Substitutions in a minibinder against a Dyadobacter DUF4440 protein

The target is a DUF4440 domain-containing protein from Dyadobacter, and the sequence used here may be just one domain of it.

Target sequence: MKSKINGIPMKKIVLFSFLTFCSFCSYAQASFSRPQDATECSNTFFKAMLDEDTNMLNDILSDDFSIVSFDGQQVDREMLTQGVAQGYITVDSGMISSTRTKNYGDVGVITGTWNVRGKIENNSFQNAVTYTVVSVKKGGSWKISTVQLTPVR

The site includes a strand running from target Asp92 to Ser97 and a helical face bearing Thr39, Asn43, Lys47 and Leu50. The binder is a 92-residue minibinder.

Starting binder sequence: SEKTVTLDLDDLDSFYDSLENDLGVEDVDEIKELFNGEEIKQLIFYKSDGEYYLDITAGKVTVTVEIPAEEADSEYSFDENTFTITYKPKSN

In silico complex, binder last:
């Protein structure tokens, strides 16, 4: 049935519409696919942070992942995933523009802007930052190696 | 000349109207039912394979929409502070 819906096989909105319009929204949710390119990998990071989905983070963050936060602190994979899992870091809303994507085969560099609202240690924050996400395809899987956040006053 | 569409996240009827009538997004009635009056929590504006997309998250549901190009080589940008999409005709 998926191949016949609206005749648009590659459109994500068509897939989501069929998932909830038809009775297989639960099926599509159970068949989560890994990111197919660097852009999708970057978008998955933002969704995982918003949803506080540590399983999704564990799937897309490289073993040597690090993020440089807007205050200049470098946070490794374990500190980020534990901080999200324990509610130390939450993202309540996010407005993201991906302004540039550079593809080098198995490496993708995505830059953009992120207007983010959330909490750290129960202290609310709202920041506008520019970001760089470096994604690397290794062993057939796209993983995020590095995120750099830079404050936009 | 430059054209702009501002998405009003505080007025869902206006938000959906802008998606359908200003941006030309398809299947907006289905999207409205999916989101079921939930607040818009996240927008991701991006370009992939020459097409422009918007990932829209309300509640726990995320929908990806394609923003149709009005002209070949149209250029769109998004201001995340004002929730404004700007159409810029190809420079000559």
């Amino acid at each position: 049935m998926k191949s016949k819906i609206n005749g648009i096989p590659m459109k994500k909105i068509v897939l989501f519409s069929f998932l909830t319009f038809c009775s297989f929204c639960s099926y599509a949710q159970a068949s989560f696919s890994r990111p197919q390119d660097a852009t999708e990998c970057s978008n998955t990071f933002f969704k995982a942070m918003l949803d506080e989905d540590t399983n999704m983070l564990n799937d897309i963050l490289s073993d040597d992942f690090s993020i440089v936060s807007f205050d200049g602190q470098q946070v490794d994979r374990e500190m980020l995933t534990q901080g999200v899992a324990q509610g130390y870091i939450t993202v309540d809303s996010g407005m993201i523009s991906s302004t540039r994507t550079k593809n080098y085969g198995d490496v993708g560099v995505i830059t953009g802007t992120w207007n983010v609202r959330g909490k750290i240690e129960n202290n609310s924050f709202q920041n506008a930052v520019t970001y760089t996400v470096v994604s690397v395809k290794k062993g057939g899987s796209w993983k995020i190696s590095t995120v750099q956040l830079t404050p936009v006053r | 000349s430059e054209k702009t569409v501002t998405l009003d996240l505080d007025d869902l009827d206006s938000f959906y109207d802008s998606l359908e009538n200003d941006l030309g997004v398809e299947d907006v009635d289905e999207i409205k039912e999916l989101f079921n009056g939930e607040e818009i929590k996240q927008l991701i504006f991006y370009k992939s394979d020459g097409e422009y997309y918007l990932d829209i998250t309300a509640g726990k549901v995320t929908v990806t929409v394609e923003i149709p190009a009005e002209e070949a080589d149209s250029e769109y940008s998004f201001d995340e502070n004002t929730f404004t999409i700007t159409y810029k005709p190809k420079s000559n």

At the start, binder Lys41, Leu43 and Phe45, all in strand 2, form backbone hydrogen bonds with target Gly94, Ile96 and Ser98. Every structure and every effect on binding described here is computed rather than measured. Each step makes substitutions in the parent, meaning the best binder so far, and is judged against it.

1. Binder Gln42, in strand 2, rests against target Leu50, Gly94 and Ile96, while binder Asp55, in strand 3, grazes target Asn43. Is the Q42R, D55A variant predicted to be at least as good as the parent?

Result: No, it falls far short and is set aside. The variant cannot be placed on the target with confidence. A long, charged arginine may fit poorly beside leucine and isoleucine, but the effects of the two substitutions cannot be separated.

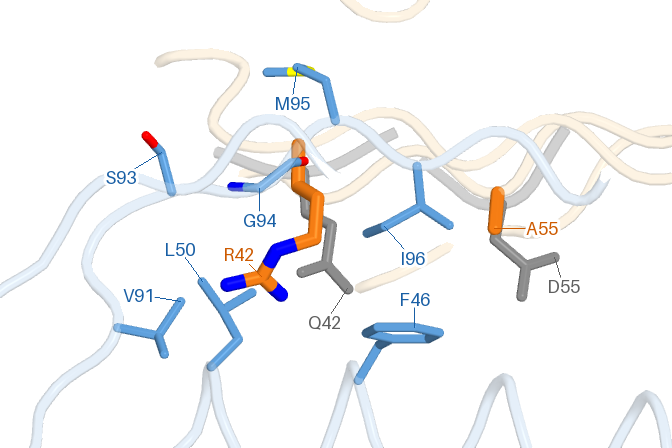
Q42R and D55A are overlaid on the earlier pose near target Leu50, Gly94 and Ile96, with old side chains gray, new ones orange and target residues blue. Dashes in these pictures mark polar contacts in a single prediction; the text goes by what most predictions agree on, which may be fewer bonds.

2. Q42L replaces the same glutamine, and N81S replaces a strand 6 asparagine that hydrogen-bonds to target Asn115. Where does this variant stand relative to the parent?

Result: Far behind in predicted binding, so the parent stays. The binder adopts a different pose, in which its Leu42 makes a backbone hydrogen bond with target Gly94 and its Ser81 has no lasting contact. The loss of the glutamine's packing, the asparagine's bond or both could be responsible.

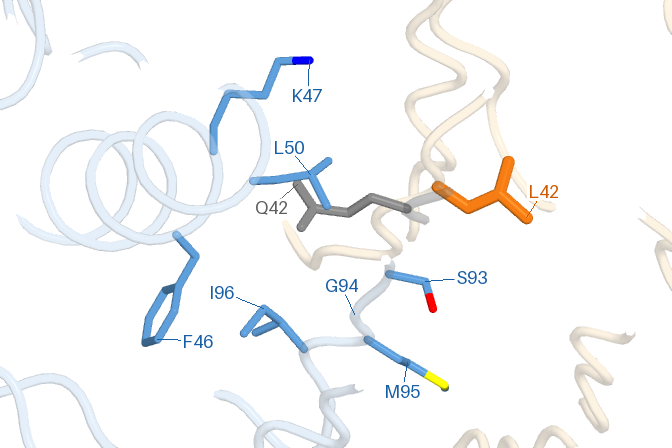
Q42L is shown with target Phe46, Leu50, Gly94 and Ile96.

3. Binder Leu34, in helix 2, has no consistent target contact, while binder Gln42 lies against target Leu50, Gly94 and Ile96. Do L34M and Q42R together bring about stronger binding?

Result: No, predicted binding weakens greatly, and both are dropped. No reliable pose emerges. Q42R is shared with step 1, which casts suspicion on the arginine, although neither step tests it alone.

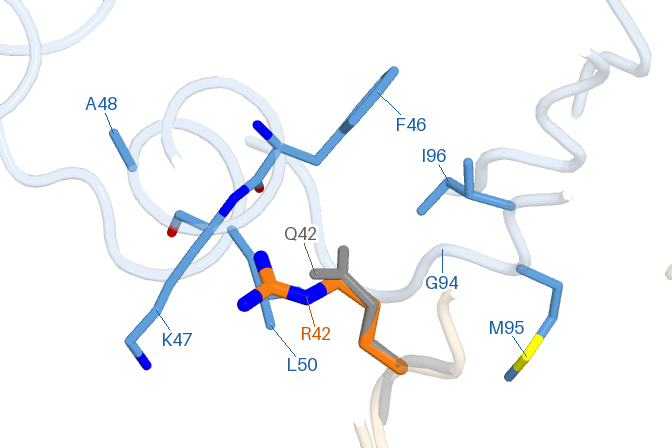
Q42R is overlaid on the earlier pose beside target Lys47, Leu50 and Ile96.

4. Binder Leu43, in strand 2, pairs its backbone with target Gly94 and Ile96. Both it and binder Phe83, in strand 6, press against target Met95. Do L43R and F83Y tend to improve or spoil binding?

Result: They are predicted to spoil it badly and are not kept. The binder's placement becomes uncertain. Adding a charge and a hydroxyl plausibly disrupts the nonpolar cluster around the methionine, though neither substitution is isolated.

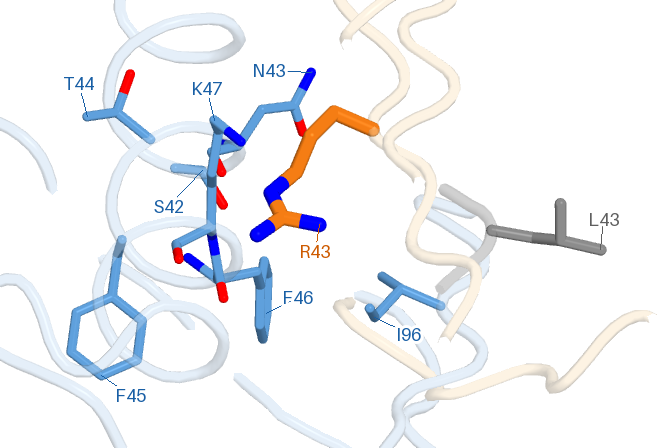
L43R is overlaid on the earlier pose with target Asn43, Phe46 and Ile96.

5. Binder Ser14, in helix 1, and Glu66, in strand 4, make no persistent contact with the target. If S14D and E66P were made, would binding suffer?

Result: Yes, modelled binding suffers, and the parent is retained. The pose shifts, and binder Pro66 lies against target Met1, Lys2 and Ser3. Proline lacks a backbone amide hydrogen and often distorts strands, which may outweigh the new contacts, but the aspartate could also contribute.

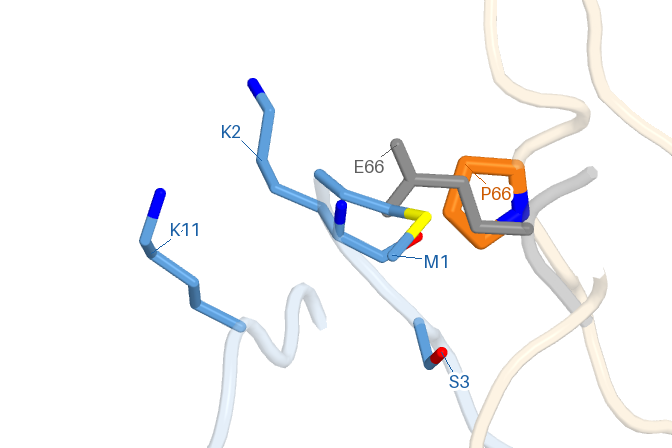
E66P is shown with target Met1, Lys2, Ser3 and Lys11.

6. Binder Asp49 and Ser91 both sit in loops, without stable target contacts. Does the D49N, S91N variant clear the bar set by the parent?

Result: Yes, it surpasses it in the prediction and becomes the new parent. Neither asparagine engages the target, but the pose shifts. Binder Leu34 now meets target Ile5, binder Ile44 meets target Phe46, and binder Thr62 pairs its backbone with target Asn6. The benefit seems indirect and cannot be assigned to either substitution.

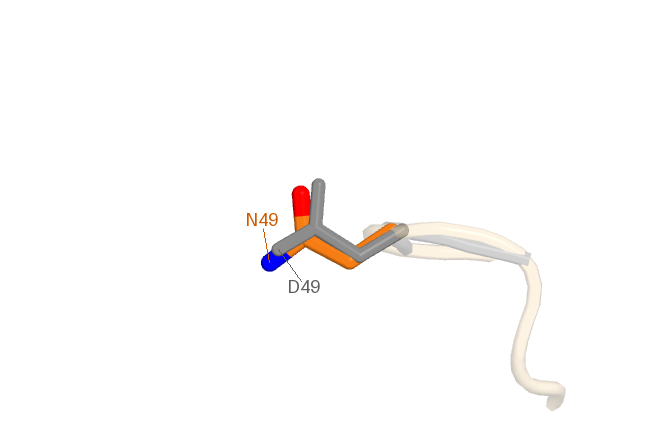
D49N is shown with the two binders superimposed and no target residue near enough to draw.

7. Binder Glu80, in a loop, lies against target Met95 and Asn115 and hydrogen-bonds to target Thr113. Where does E80D stand relative to the parent?

Result: Ahead in predicted binding, so it is carried forward with D49N and S91N. The shorter Asp80 has no steady partner on the target. Hydrogen bonds appear from binder Phe45, Ser48 and Lys60 to target Thr99, Asp37 and Asp51, respectively. Binder Phe45 and Lys60 give up their bonds to target Ser98 and Lys47, and binder Ile44 leaves target Phe46. Withdrawing a carboxylate from beside the methionine may let the interface settle more favorably.

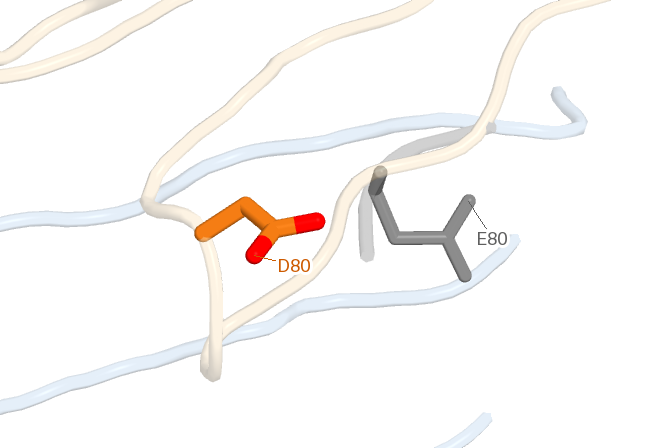
E80D is shown with the two binders superimposed and no target residue within drawing range.

8. In strand 3, binder Asp55 brushes target Asn43 and binder Thr57 rests on target Leu50. Do D55E and T57V bring about stronger binding?

Result: No, computed binding roughly matches the parent, which stays. Binder Glu55 lightly touches target Asn43 and Lys47, and binder Val57 keeps the leucine contact. Binder Thr62 gains packing against target Asn6, while binder Lys60 loses its bond to target Asp51. Valine resembles threonine in shape, so the hydroxyl appears dispensable.

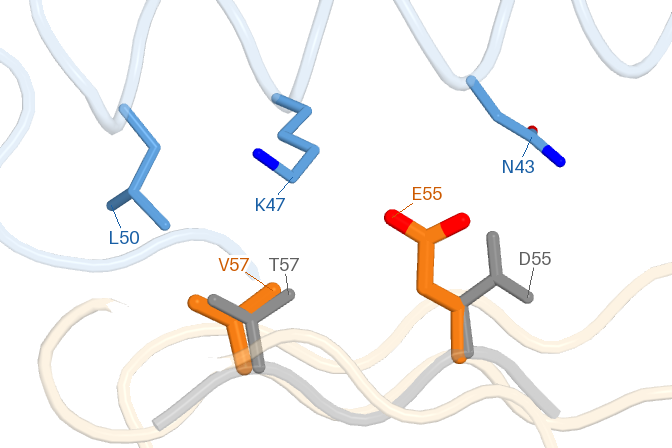
T57V and D55E are shown with target Asn43, Lys47 and Leu50.

9. Binder Gln42, in strand 2, now nestles among target Phe46, Leu50, Gly94 and Ile96. Does Q42F tend to improve or spoil binding?

Result: It is predicted to spoil it severely and is discarded. The pose shifts. Binder Phe42 makes a backbone bond with target Gly94, while binder Lys41 and Leu43 lose theirs and binder Leu9 leaves target Met95. Binder Lys41 instead bonds to target Leu50 and Glu52, and binder Glu39 approaches the similarly charged target Asp92. Despite the nonpolar surroundings, the ring may be too bulky to preserve the strand pairing.

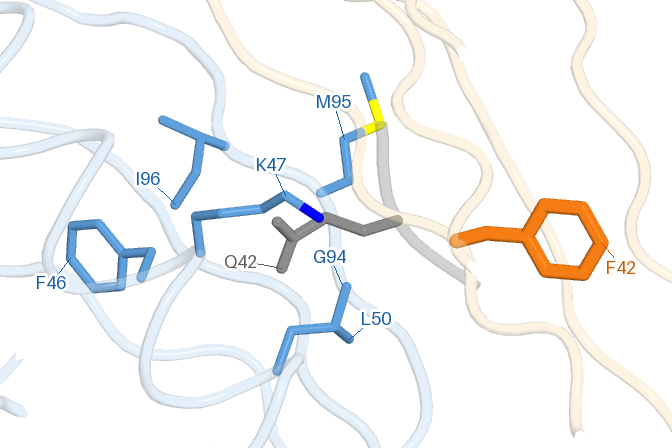
Q42F is shown among target Phe46, Leu50, Gly94 and Ile96.

10. Binder Lys47, in strand 2, only skims target Thr39 and Thr99. If K47E were made, would binding suffer?

Result: No, it is expected to hold steady, and the parent is unchanged. Binder Glu47 still grazes target Thr39. Reversing the charge probably matters little because this side chain is so lightly engaged.

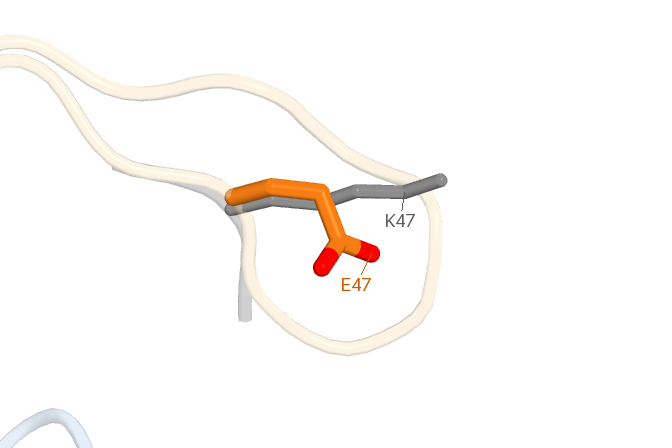
K47E is shown with no target residue close enough to draw.

11. Binder Glu75, in strand 5, makes glancing contact with target Ser97. Is the E75F variant at least as good as the parent?

Result: Yes, it about matches it in the prediction, but does not replace it. Binder Phe75 touches the serine just as lightly, suggesting that the ring finds no nonpolar surface to cover.

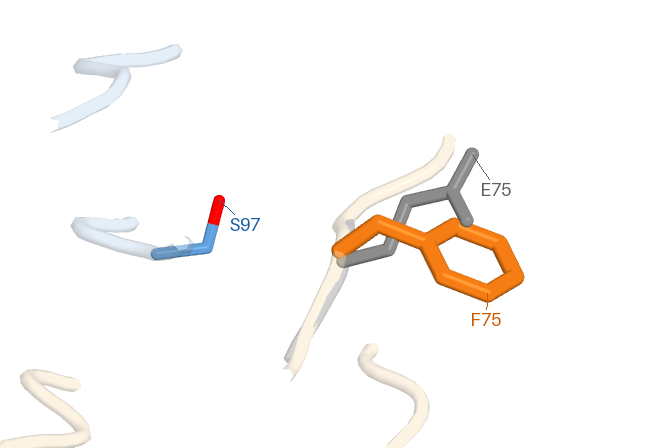
E75F is shown beside target Ser97.

12. Binder Glu26, in a loop, just reaches target Ser3. Where does E26D stand relative to the parent?

Result: Level in modelled binding, and it is not adopted. Binder Asp26 brushes target Met1, which binder Val25 now rests against. Binder Asp27 and Lys60 gain hydrogen bonds to target Ser3 and Lys47, respectively. The contacts do not explain why these additions bring no gain.

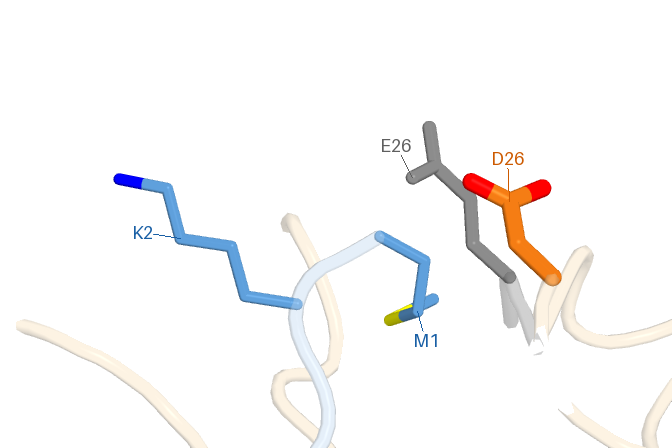
E26D is shown with target Met1 and Lys2.

13. Binder Leu34, in helix 2, leans on target Ile5. Does L34Q bring about stronger binding?

Result: No, predicted binding is about the same, and leucine stays. Binder Gln34 keeps the contact, so this spot does not seem to require a strictly nonpolar side chain.

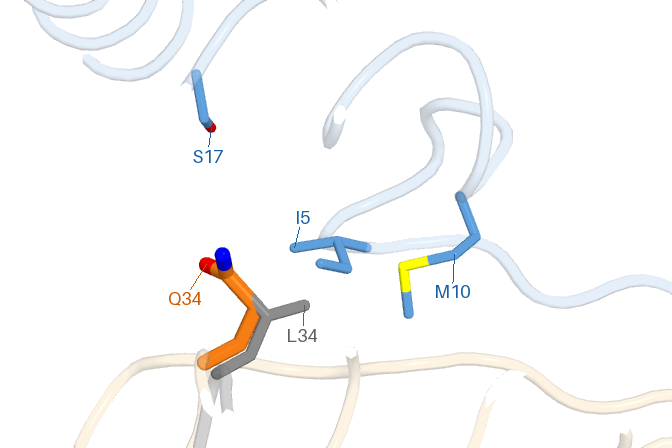
L34Q is shown with target Ile5, Met10 and Ser17.

14. Binder Leu9, in a loop, sits against target Met95, while the backbone of binder Phe45, in strand 2, bonds to target Ile96 and Thr99. Do L9W and F45W tend to improve or spoil binding?

Result: They tend to spoil it in the prediction, and neither is kept. Binder Trp9 lies against target Gly94, and binder Trp45 pairs with target Ile96 and Ser98 while resting on Ser97. New hydrogen bonds reach target Ser97 and Arg117. However, binder Asp73 loses a salt bridge to target Arg100, and binder Ser48 and Ser74 lose bonds to target Asp37 and Ser98. One or both large rings may force this unfavorable trade.

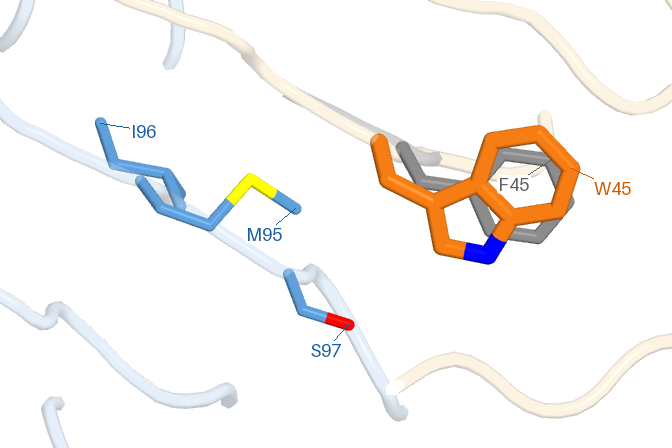
F45W is shown with target Met95, Ile96 and Ser97.

15. L34I moves the branch point of the helix 2 leucine that touches target Ile5. If it were made, would binding suffer?

Result: No, computed binding holds steady, and the parent remains. Binder Ile34 reaches both target Ile5 and Met10. Binder Glu26 gains a backbone bond to target Ser3, and binder Lys60 trades target Asp51 for Lys47. As with glutamine, the position appears tolerant of similarly sized side chains.

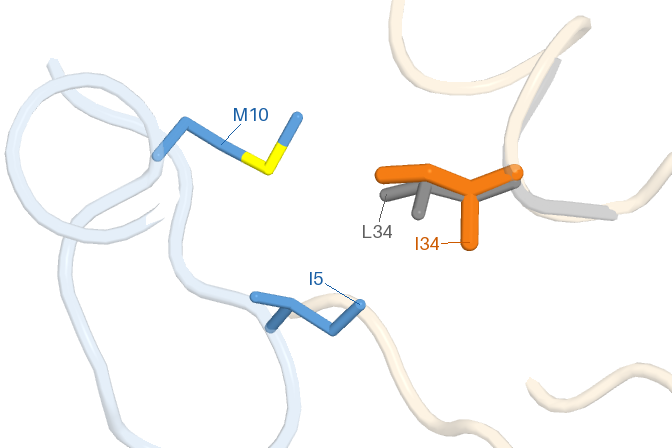
L34I is shown with target Ile5 and Met10.

16. Binder Val61, in strand 4, has only faint contact with target Ile5 and Asn6. Does V61L clear the bar set by the parent?

Result: Yes, it is predicted to match the parent, though it is not carried forward. Binder Leu61 has the same faint contacts, so the extra carbon probably buries little additional surface.

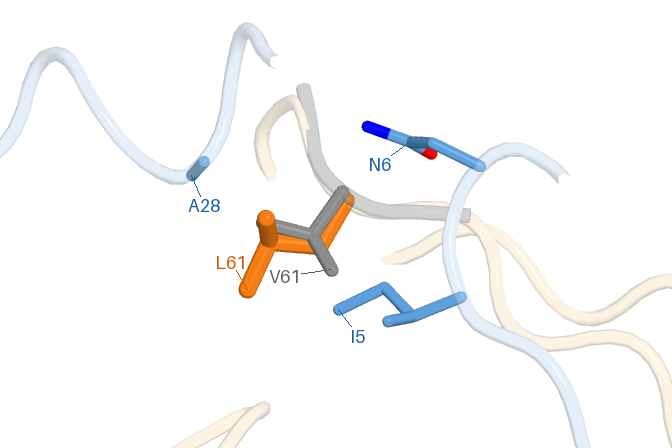
V61L is shown with target Ile5, Asn6 and Ala28.

17. Binder Tyr76, in strand 5, lies against target Met95 and Asn115 and hydrogen-bonds to target Arg117. Where does Y76R stand relative to the parent?

Result: Far behind in predicted binding, so tyrosine stays. Binder Arg76 still contacts the methionine and asparagine, but the hydrogen bond is gone and its positive charge sits near target Arg117. Repulsion, together with loss of the ring and its hydroxyl, is the likely cause.

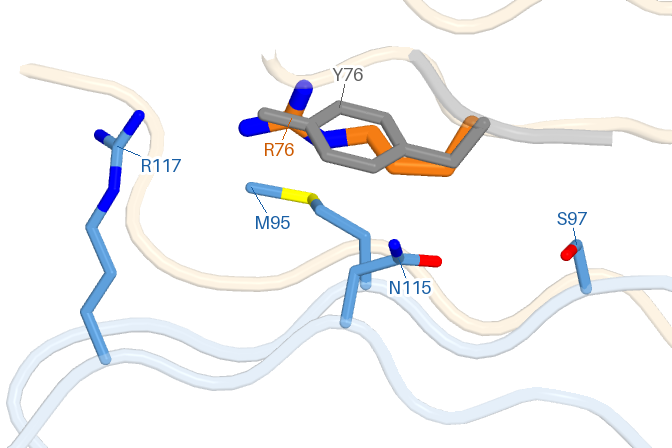
Y76R is shown with target Met95, Ser97, Asn115 and Arg117.

18. Binder Tyr46, in strand 2, rests on target Thr39 and Asn43. Does Y46F bring about stronger binding?

Result: No, modelled binding is level with the parent, which is retained. Binder Phe46 lies against target Thr39 and Thr99, while binder Thr62 stops packing against target Lys47. The ring seems sufficient here without its hydroxyl.

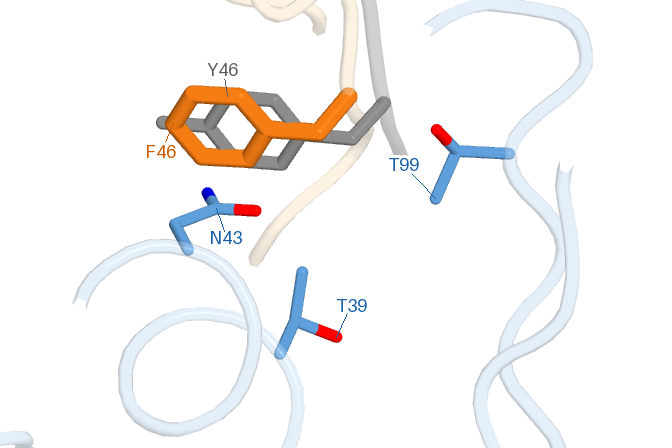
Y46F is shown with target Thr39, Asn43 and Thr99.

The best design overall comes from step 7 and carries D49N, E80D and S91N. It is predicted to bind far better than the starting design, and its interface is modelled with confidence.

Final binder sequence: SEKTVTLDLDDLDSFYDSLENDLGVEDVDEIKELFNGEEIKQLIFYKSNGEYYLDITAGKVTVTVEIPAEEADSEYSFDDNTFTITYKPKNN

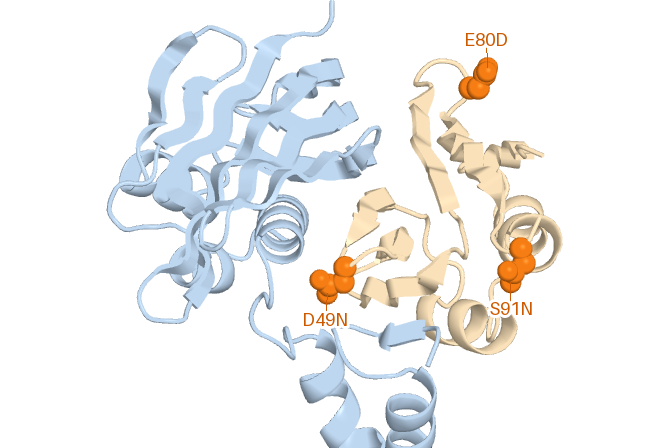
The final complex is shown with the target pale blue, the binder pale orange and the side chains that differ from the start as orange spheres.

What does this target want from a binder? The predictions favor backbone pairing at the center, where binder Lys41, Leu43 and Phe45 run along target Gly94 and Ile96. Binder Ser74 also pairs with target Ser98, and binder Thr62, Thr64 and Glu66 with target Asn6, Lys4 and Lys2.

Among side chains, the clearest preferences are at binder positions 42 and 76. Glutamine at 42 fits between the target's helix and strand, and every variant replacing it fares far worse, though only phenylalanine is tested alone. Tyrosine at 76 offers a ring to target Met95 and a hydrogen bond to target Arg117. The favored design also surrounds that methionine with nonpolar binder Leu9, Leu43 and Phe83, and sets acidic binder Asp73 against target Arg100, although these positions are not tested singly.

The predictions favor aspartate over glutamate at binder position 80, and the pair of asparagines at 49 and 91, all without steady target contact. They are largely indifferent to the substitutions tried at binder positions 26, 46, 47, 61 and 75, and to glutamine or isoleucine at 34. They argue against a bulky ring at 42 and a positive charge at 76. With less certainty, because the substitutions come in pairs, they also discourage arginine at 42 or 43, proline at 66, and tryptophans at 9 and 45.